Interface variants of a minibinder against a YhcG nuclease domain protein

The target was a bacterial YhcG PDDEXK nuclease domain-containing protein.

Target sequence: MVEFLGLPGVHAESDLHCALMDRLKQFLIELGRDFCFVGSQYPLQVGGRDFALDLLFFYRGLNCLVAIELKVGRFEPEYLGKLDFYLEALDRNERKRHENPAIGVLLCASRDDEVVEYALNRSLSPALIAEYQTRLPDKALLQAKLHEFYALGTADDPSA

Starting binder sequence: SKKEKSLEVLEKFLDMNPEMAELTVDDEEEFKKVIDKQMLYSGLKGEFMEEYLEFAKEWLKKNQ

Predicted complex (target, then binder):
């Protein structure tokens, strides 16, 4: 049956990205039940132009939205500026008055490396930043799961 | 130079996030905020903002 999936080799990264996102989404839904799924490819409008965020959750542990971006490849600091832009858009257009500012999670997965970086609003007090860092999932846990998901995603592609 | 280094960062940022260049037309003030933050993430300061705007507008022309 796996042989009949017919996945095109030229689009293997796109298929892998999809598989990683689906597994990450399911993992977070089940993680302590504190992550509430809001949407995938979530539309954000800024400056009259539409943008799309990979995953959006609400995290009950910190009473805030969580913007998630997944990249197949190595971490580059240049990914963080876009994620931060999404956080500003969320805080301006989606955040409710009683919610804390949104947080961002950048996950980069490659064959040899997994990187997880959190993006936080720089205007937050040091105490609130520390609370966010204490209550967010351990980066090592997310890295381990991303590694597992990457291995599963490439095991289902025999041409890889 | 610091300026050349920051323009290299900007070019990479736009190459990786091409939709961000559209902000130079749609919302210039938002573009400035994004780039200012990106420079900080890259270990730089956003001290050449007028040059960044000029570069990004030229980048947009070349990539449309």

Every binding outcome and structure here came from prediction, not measurement.

The first mutant, Q38L, was expected to bind more weakly than the starting design, which served as the reference. In the binder's third helix, Q38 had hydrogen-bonded to the backbone of target P77 and G81 and rested against E78 and G81. The mutant could not be placed reliably, but a leucine side chain cannot form hydrogen bonds, which suggested that the site preferred a polar group.

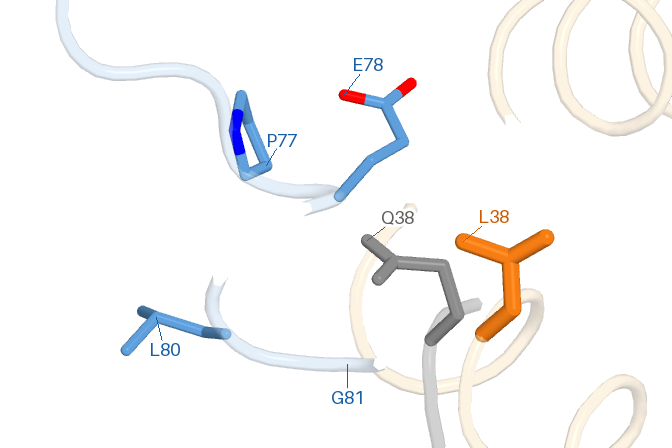
Q38L near target P77, E78, L80 and G81, with the old side chain in gray, the new one in orange and target residues in blue. Here and below, any dashes link polar atoms that lie close in one sampled model; the text goes by what most predictions agree on, which may be fewer bonds.

By the model's reckoning, K12H with M16K was a weaker binder than the reference. In the first helix, K12 had formed salt bridges with target E76 and E78, while M16 lay against both and Y79. The new binding mode was uncertain. A shorter, mostly neutral histidine or the loss of methionine's nonpolar surface could each have been responsible.

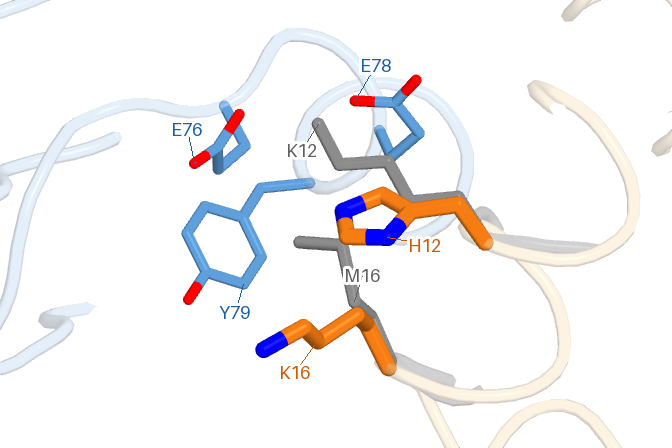
K12H and M16K, overlaid on the earlier design's pose, beside target E76, E78 and Y79.

Going by the prediction, E30L with Q38I probably left the binder holding the target less tightly. E30, in the third helix, had touched target V46 and F85 and paired with R92. No dependable structure emerged. Isoleucine, like leucine, removed the amide at binder position 38, although this pair alone could not assign the blame.

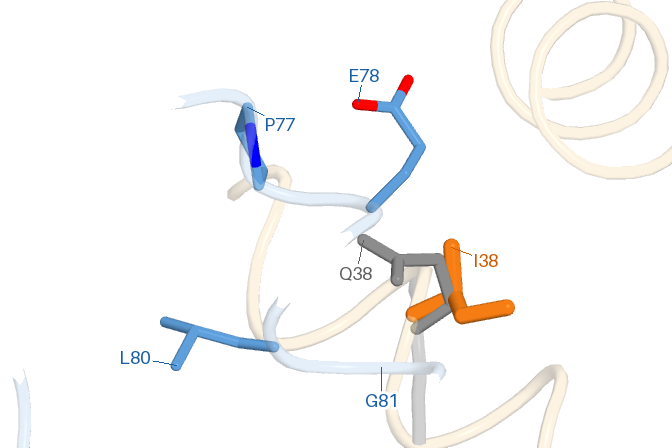
Q38I beside target P77, E78, L80 and G81.

The mutant combining E19I and Y41N was predicted to preserve affinity, and the reference stayed as it was. In the second helix, I19 kept the contact with target F51 but gave up the salt bridge to K82. In the third, N41 still touched target L80 and hydrogen-bonded to D84, without tyrosine's packing on G81 and D84. A smaller polar residue seemed able to do part of the ring's job, unless the two swaps had offset each other.

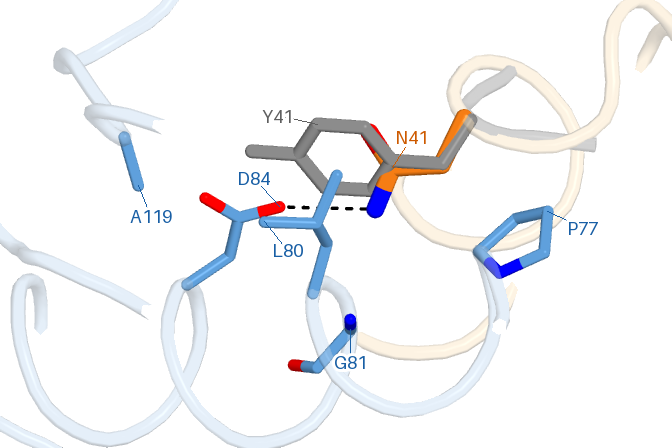
Y41N among target P77, L80, G81, D84 and A119.

Against the reference, Q38R with Y41M was predicted to make a poorer binder. The original residues had hydrogen-bonded to the target's P77 and G81 backbone and to D84, respectively. The new contacts were unresolved. Arginine may have been too long for its site, and methionine lacked tyrosine's hydroxyl.

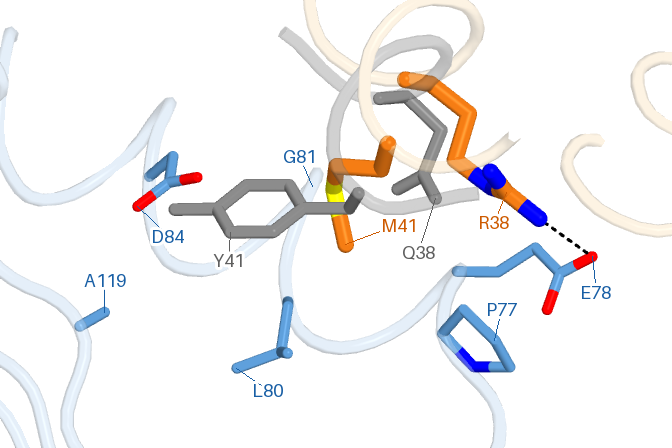
Q38R and Y41M facing target P77, E78, L80, G81 and D84.

For F13D with Y41I, the computed affinity showed a decline from the reference. F13, in the first helix, had lain against target E78 and G81. With no trustworthy pose, the cause could only be inferred: aspartate replaced a ring with a negative charge near target E78, while isoleucine could not keep the hydrogen bond to D84.

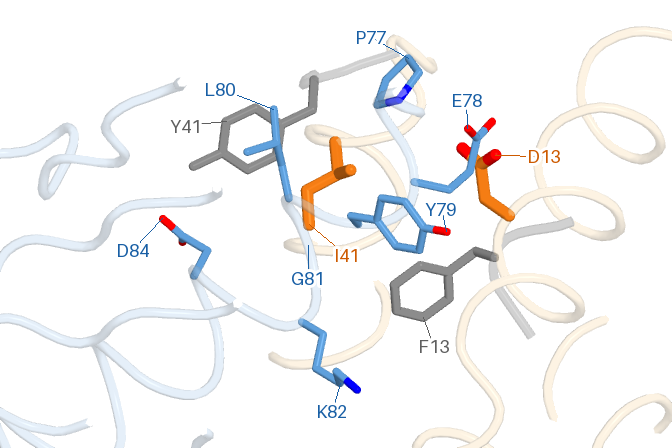
F13D and Y41I, overlaid on the earlier design's pose, near target E78, L80, G81 and D84.

The E22Q mutant was expected to bind about on par with the reference and was not carried forward. E22, in the second helix, had formed a salt bridge with target R49. A neutral amide of similar size apparently served as well, though the mutant's placement was too uncertain to show how.

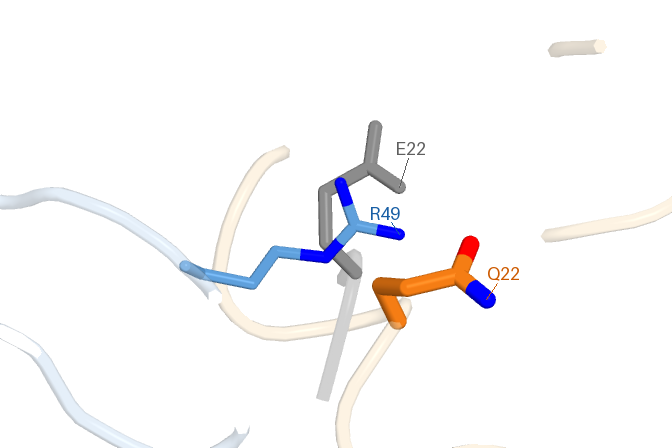
E22Q next to target R49.

As modelled, K37S was about as good a binder as the reference, which was retained. From the third helix, K37 had formed salt bridges with target D84 and E88. Serine stayed against D84 and hydrogen-bonded to it and to target R122, plausibly making up for the lost charge pairs.

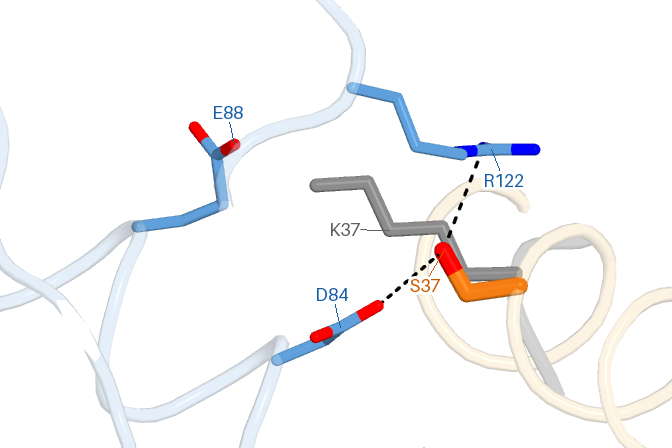
K37S with target D84, E88 and R122.

M16E with L40K probably loosened binding, according to the calculation. Binder M16 had rested on target E76, E78 and Y79, and L40, in the third helix, on target R122. No reliable complex was obtained. Each swap put a charge beside target residues of the same sign, so repulsion at either site was plausible.

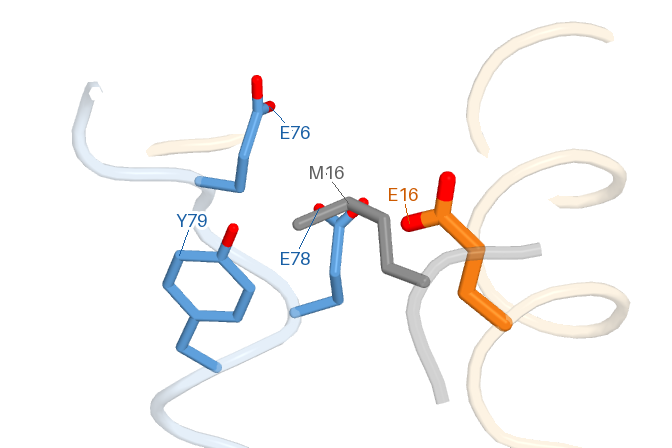
M16E beside target E76, E78 and Y79.

E30L alone was predicted to enhance affinity and became the new reference. Leucine lay against target E88, replacing glutamate's contacts with V46, F85 and R92, and binder D27 took over the salt bridge to R92. Binder M20 and Q38 lost their packing on target K82 and G81, respectively. Removing an acid near target E88 while R92 kept a partner may have explained the gain. The result also pointed to Q38I as the harmful half of the earlier pair.

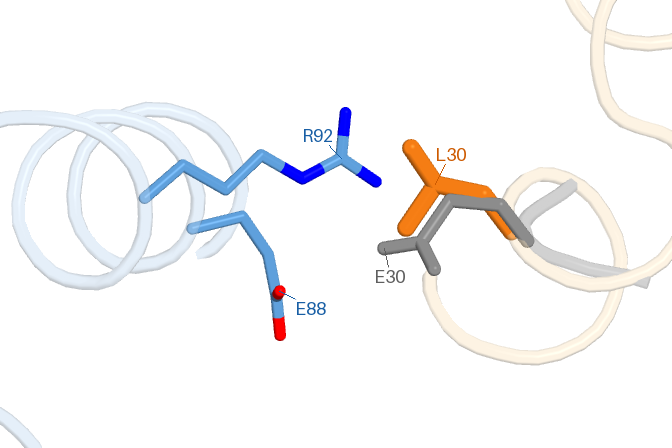
E30L near target E88 and R92, with the old binder overlaid on the new pose.

Against this reference, K37E with Y41E was predicted to leave a poorer binder. K37 had paired with target D84, touched R122 and hydrogen-bonded to the L120 backbone, while Y41 covered target L80 and G81. The mutant's position was uncertain, but the added carboxylates would likely have been unwelcome near target D84.

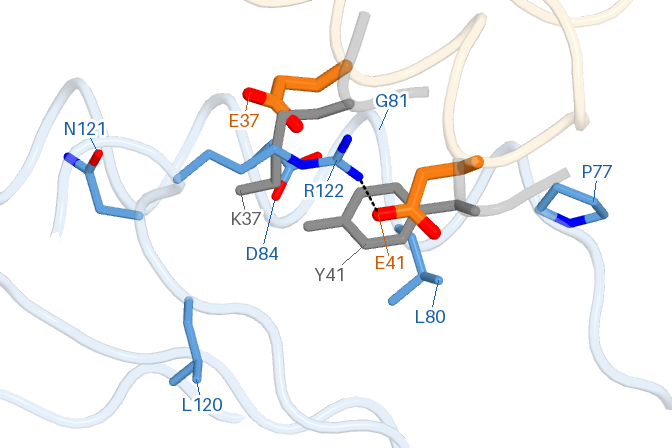
K37E and Y41E around target L80, G81, D84, L120 and R122.

For L40E with S42K, computed affinity improved on the reference, and both third-helix swaps were kept alongside E30L. L40 had by then no stable target contact, whereas E40 formed a salt bridge with target R122. S42 had only grazed target P77 and E78, whereas K42 lay against P77 and paired with E78. Binder Q38 lost its hydrogen bonds to the target backbone, and Y41 its contact with target G81. Matching charges seemed to outweigh those losses, though neither swap was tested alone.

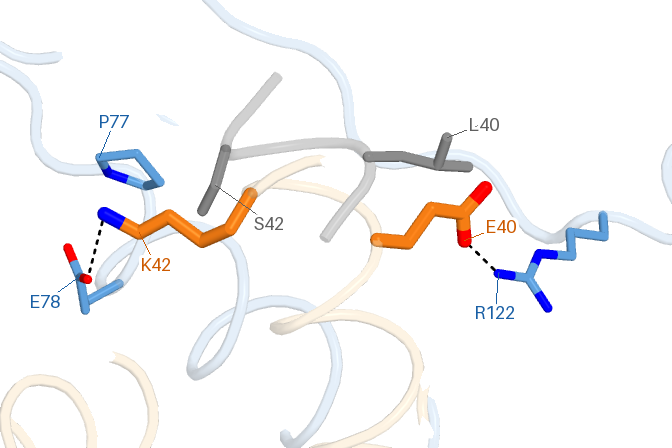
L40E and S42K with target P77, E78 and R122.

The L23V mutant was expected to bind far more strongly than the reference and replaced it. In the second helix, leucine had leaned on target F85, but valine settled against V46, R49 and F51. Binder T24 now reached target F85, E19 reached R49, and K33 reached E88. In exchange, binder N17 lost its hydrogen bond to the target E78 backbone, E19 its salt bridge to K82, and E22 its packing on R49. The smaller, branched side chain may have let this helix seat more snugly on the largely nonpolar patch.

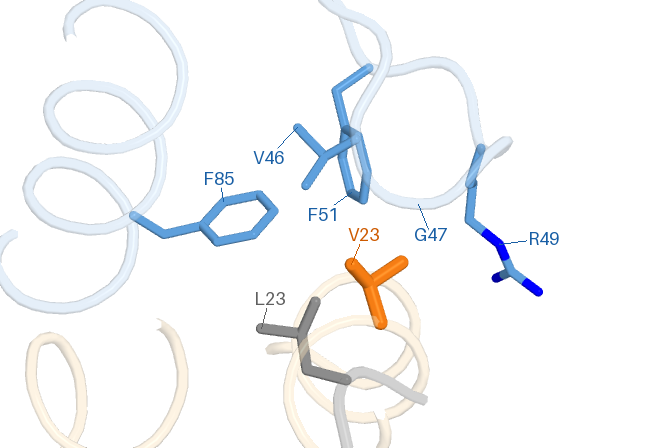
L23V among target V46, G47, R49, F51 and F85.

By the model's reckoning, M16S was a far weaker binder than the new reference. Methionine had spanned target E76, E78 and Y79, and serine reached only E78. Binder Q38 also lost a hydrogen bond to target E78, and E19 its contact with target R49. Together with the earlier pairs carrying lysine or glutamate here, this suggested a need for a long, nonpolar side chain.

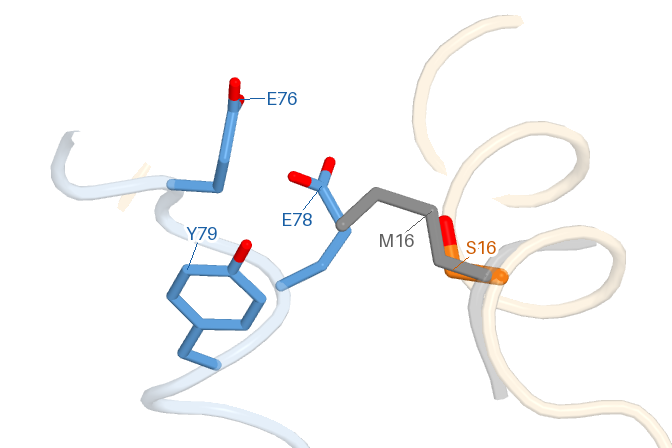
M16S beside target E76, E78 and Y79.

F13N probably left the binder attached far less tightly, going by the model. The ring had covered target E78 and G81, while asparagine only brushed E78. Binder Q38 also lost both its hydrogen bond and its packing with target E78. The ring likely filled the space over the target's glycine and helped hold Q38 in place.

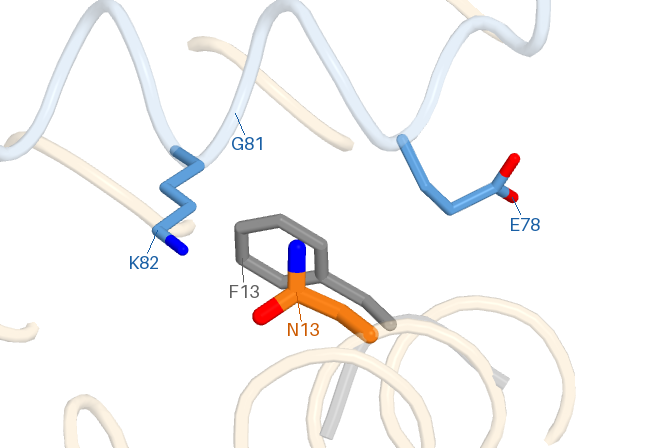
F13N near target E78, G81 and K82.

The mutant combining V25E and K37S was predicted to lower affinity sharply. V25, in the second helix, had made no lasting target contact. E25 paired with target R49, but binder V23 came away from V46, R49 and F51. S37 hydrogen-bonded to target D84 and lacked lysine's bond to the L120 backbone. Binder N17, E19 and M20 regained contacts with target E78, K82 and F51, respectively, without rescuing the design. E25 may have pulled the helix off its patch, since K37S had been tolerated before, although in a different background.

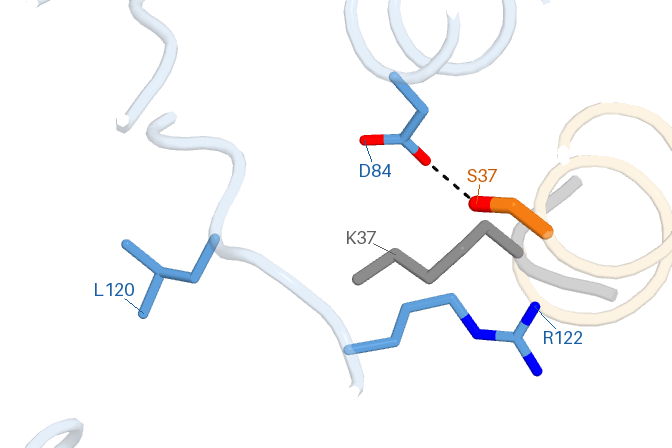
K37S with target D84, L120 and R122.

Against the reference, Q38N was predicted to give a far poorer binder. Glutamine had lain against target E78 and hydrogen-bonded to it, whereas asparagine, one methylene shorter, scarcely reached P77 and E78. Binder V23 lost target V46 and R49, and binder E19 traded R49 for a salt bridge with K82. Binder N17 and E22 regained contacts with target E78 and R49, respectively. Reach evidently mattered as well as the amide, and shortening it seemed to shift the wider interface.

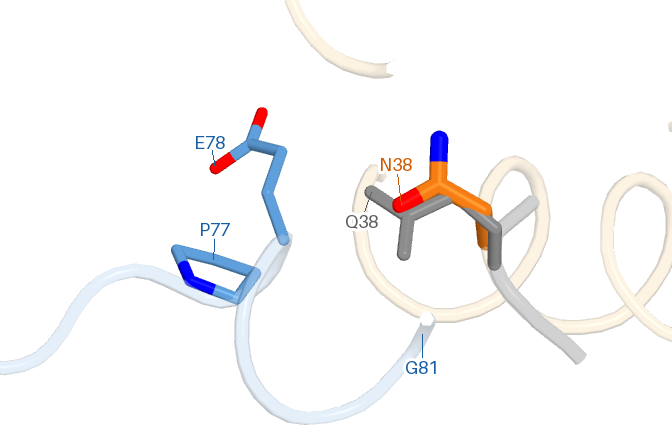
Q38N beside target P77, E78 and G81.

The best design of the series carried L23V, E30L, L40E and S42K, and was predicted to bind far better than the start, with a confidently modelled interface.

Final binder sequence: SKKEKSLEVLEKFLDMNPEMAEVTVDDEELFKKVIDKQMEYKGLKGEFMEEYLEFAKEWLKKNQ

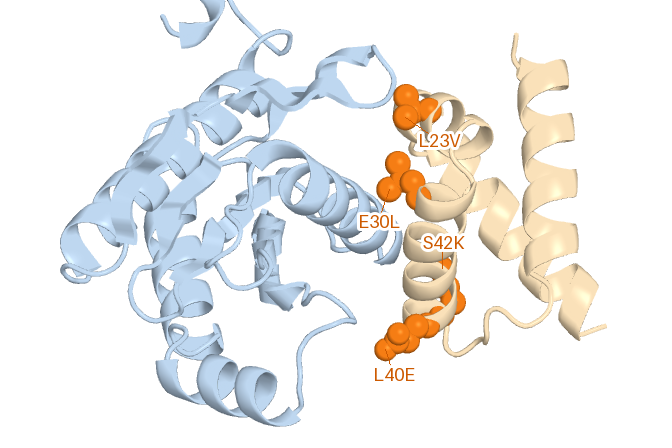
The whole final complex, with the target in pale blue, the binder in pale orange and side chains that differ from the start as orange spheres.

Around target E76 to G81, the predictions favored an aromatic ring at binder position 13, a long nonpolar side chain at 16 and glutamine at 38, flanked by lysines at 12 and 42 that paired with the target's acids. They favored a compact valine at binder position 23 for target V46, R49 and F51, and leucine over glutamate at 30, near target F85 and E88. An acid near target R122 also seemed suitable, though in the final model that salt bridge came from binder D36 rather than E40.

Binder position 22 tolerated a neutral amide in the starting background, where 37 and 41 also accepted smaller polar residues that hydrogen-bonded to target D84. The predictions disfavored small polar residues at binder positions 13 and 16, every tested replacement of Q38, combinations that set like charges against each other, and changes that drew V23 off its patch, even when a new salt bridge formed in return.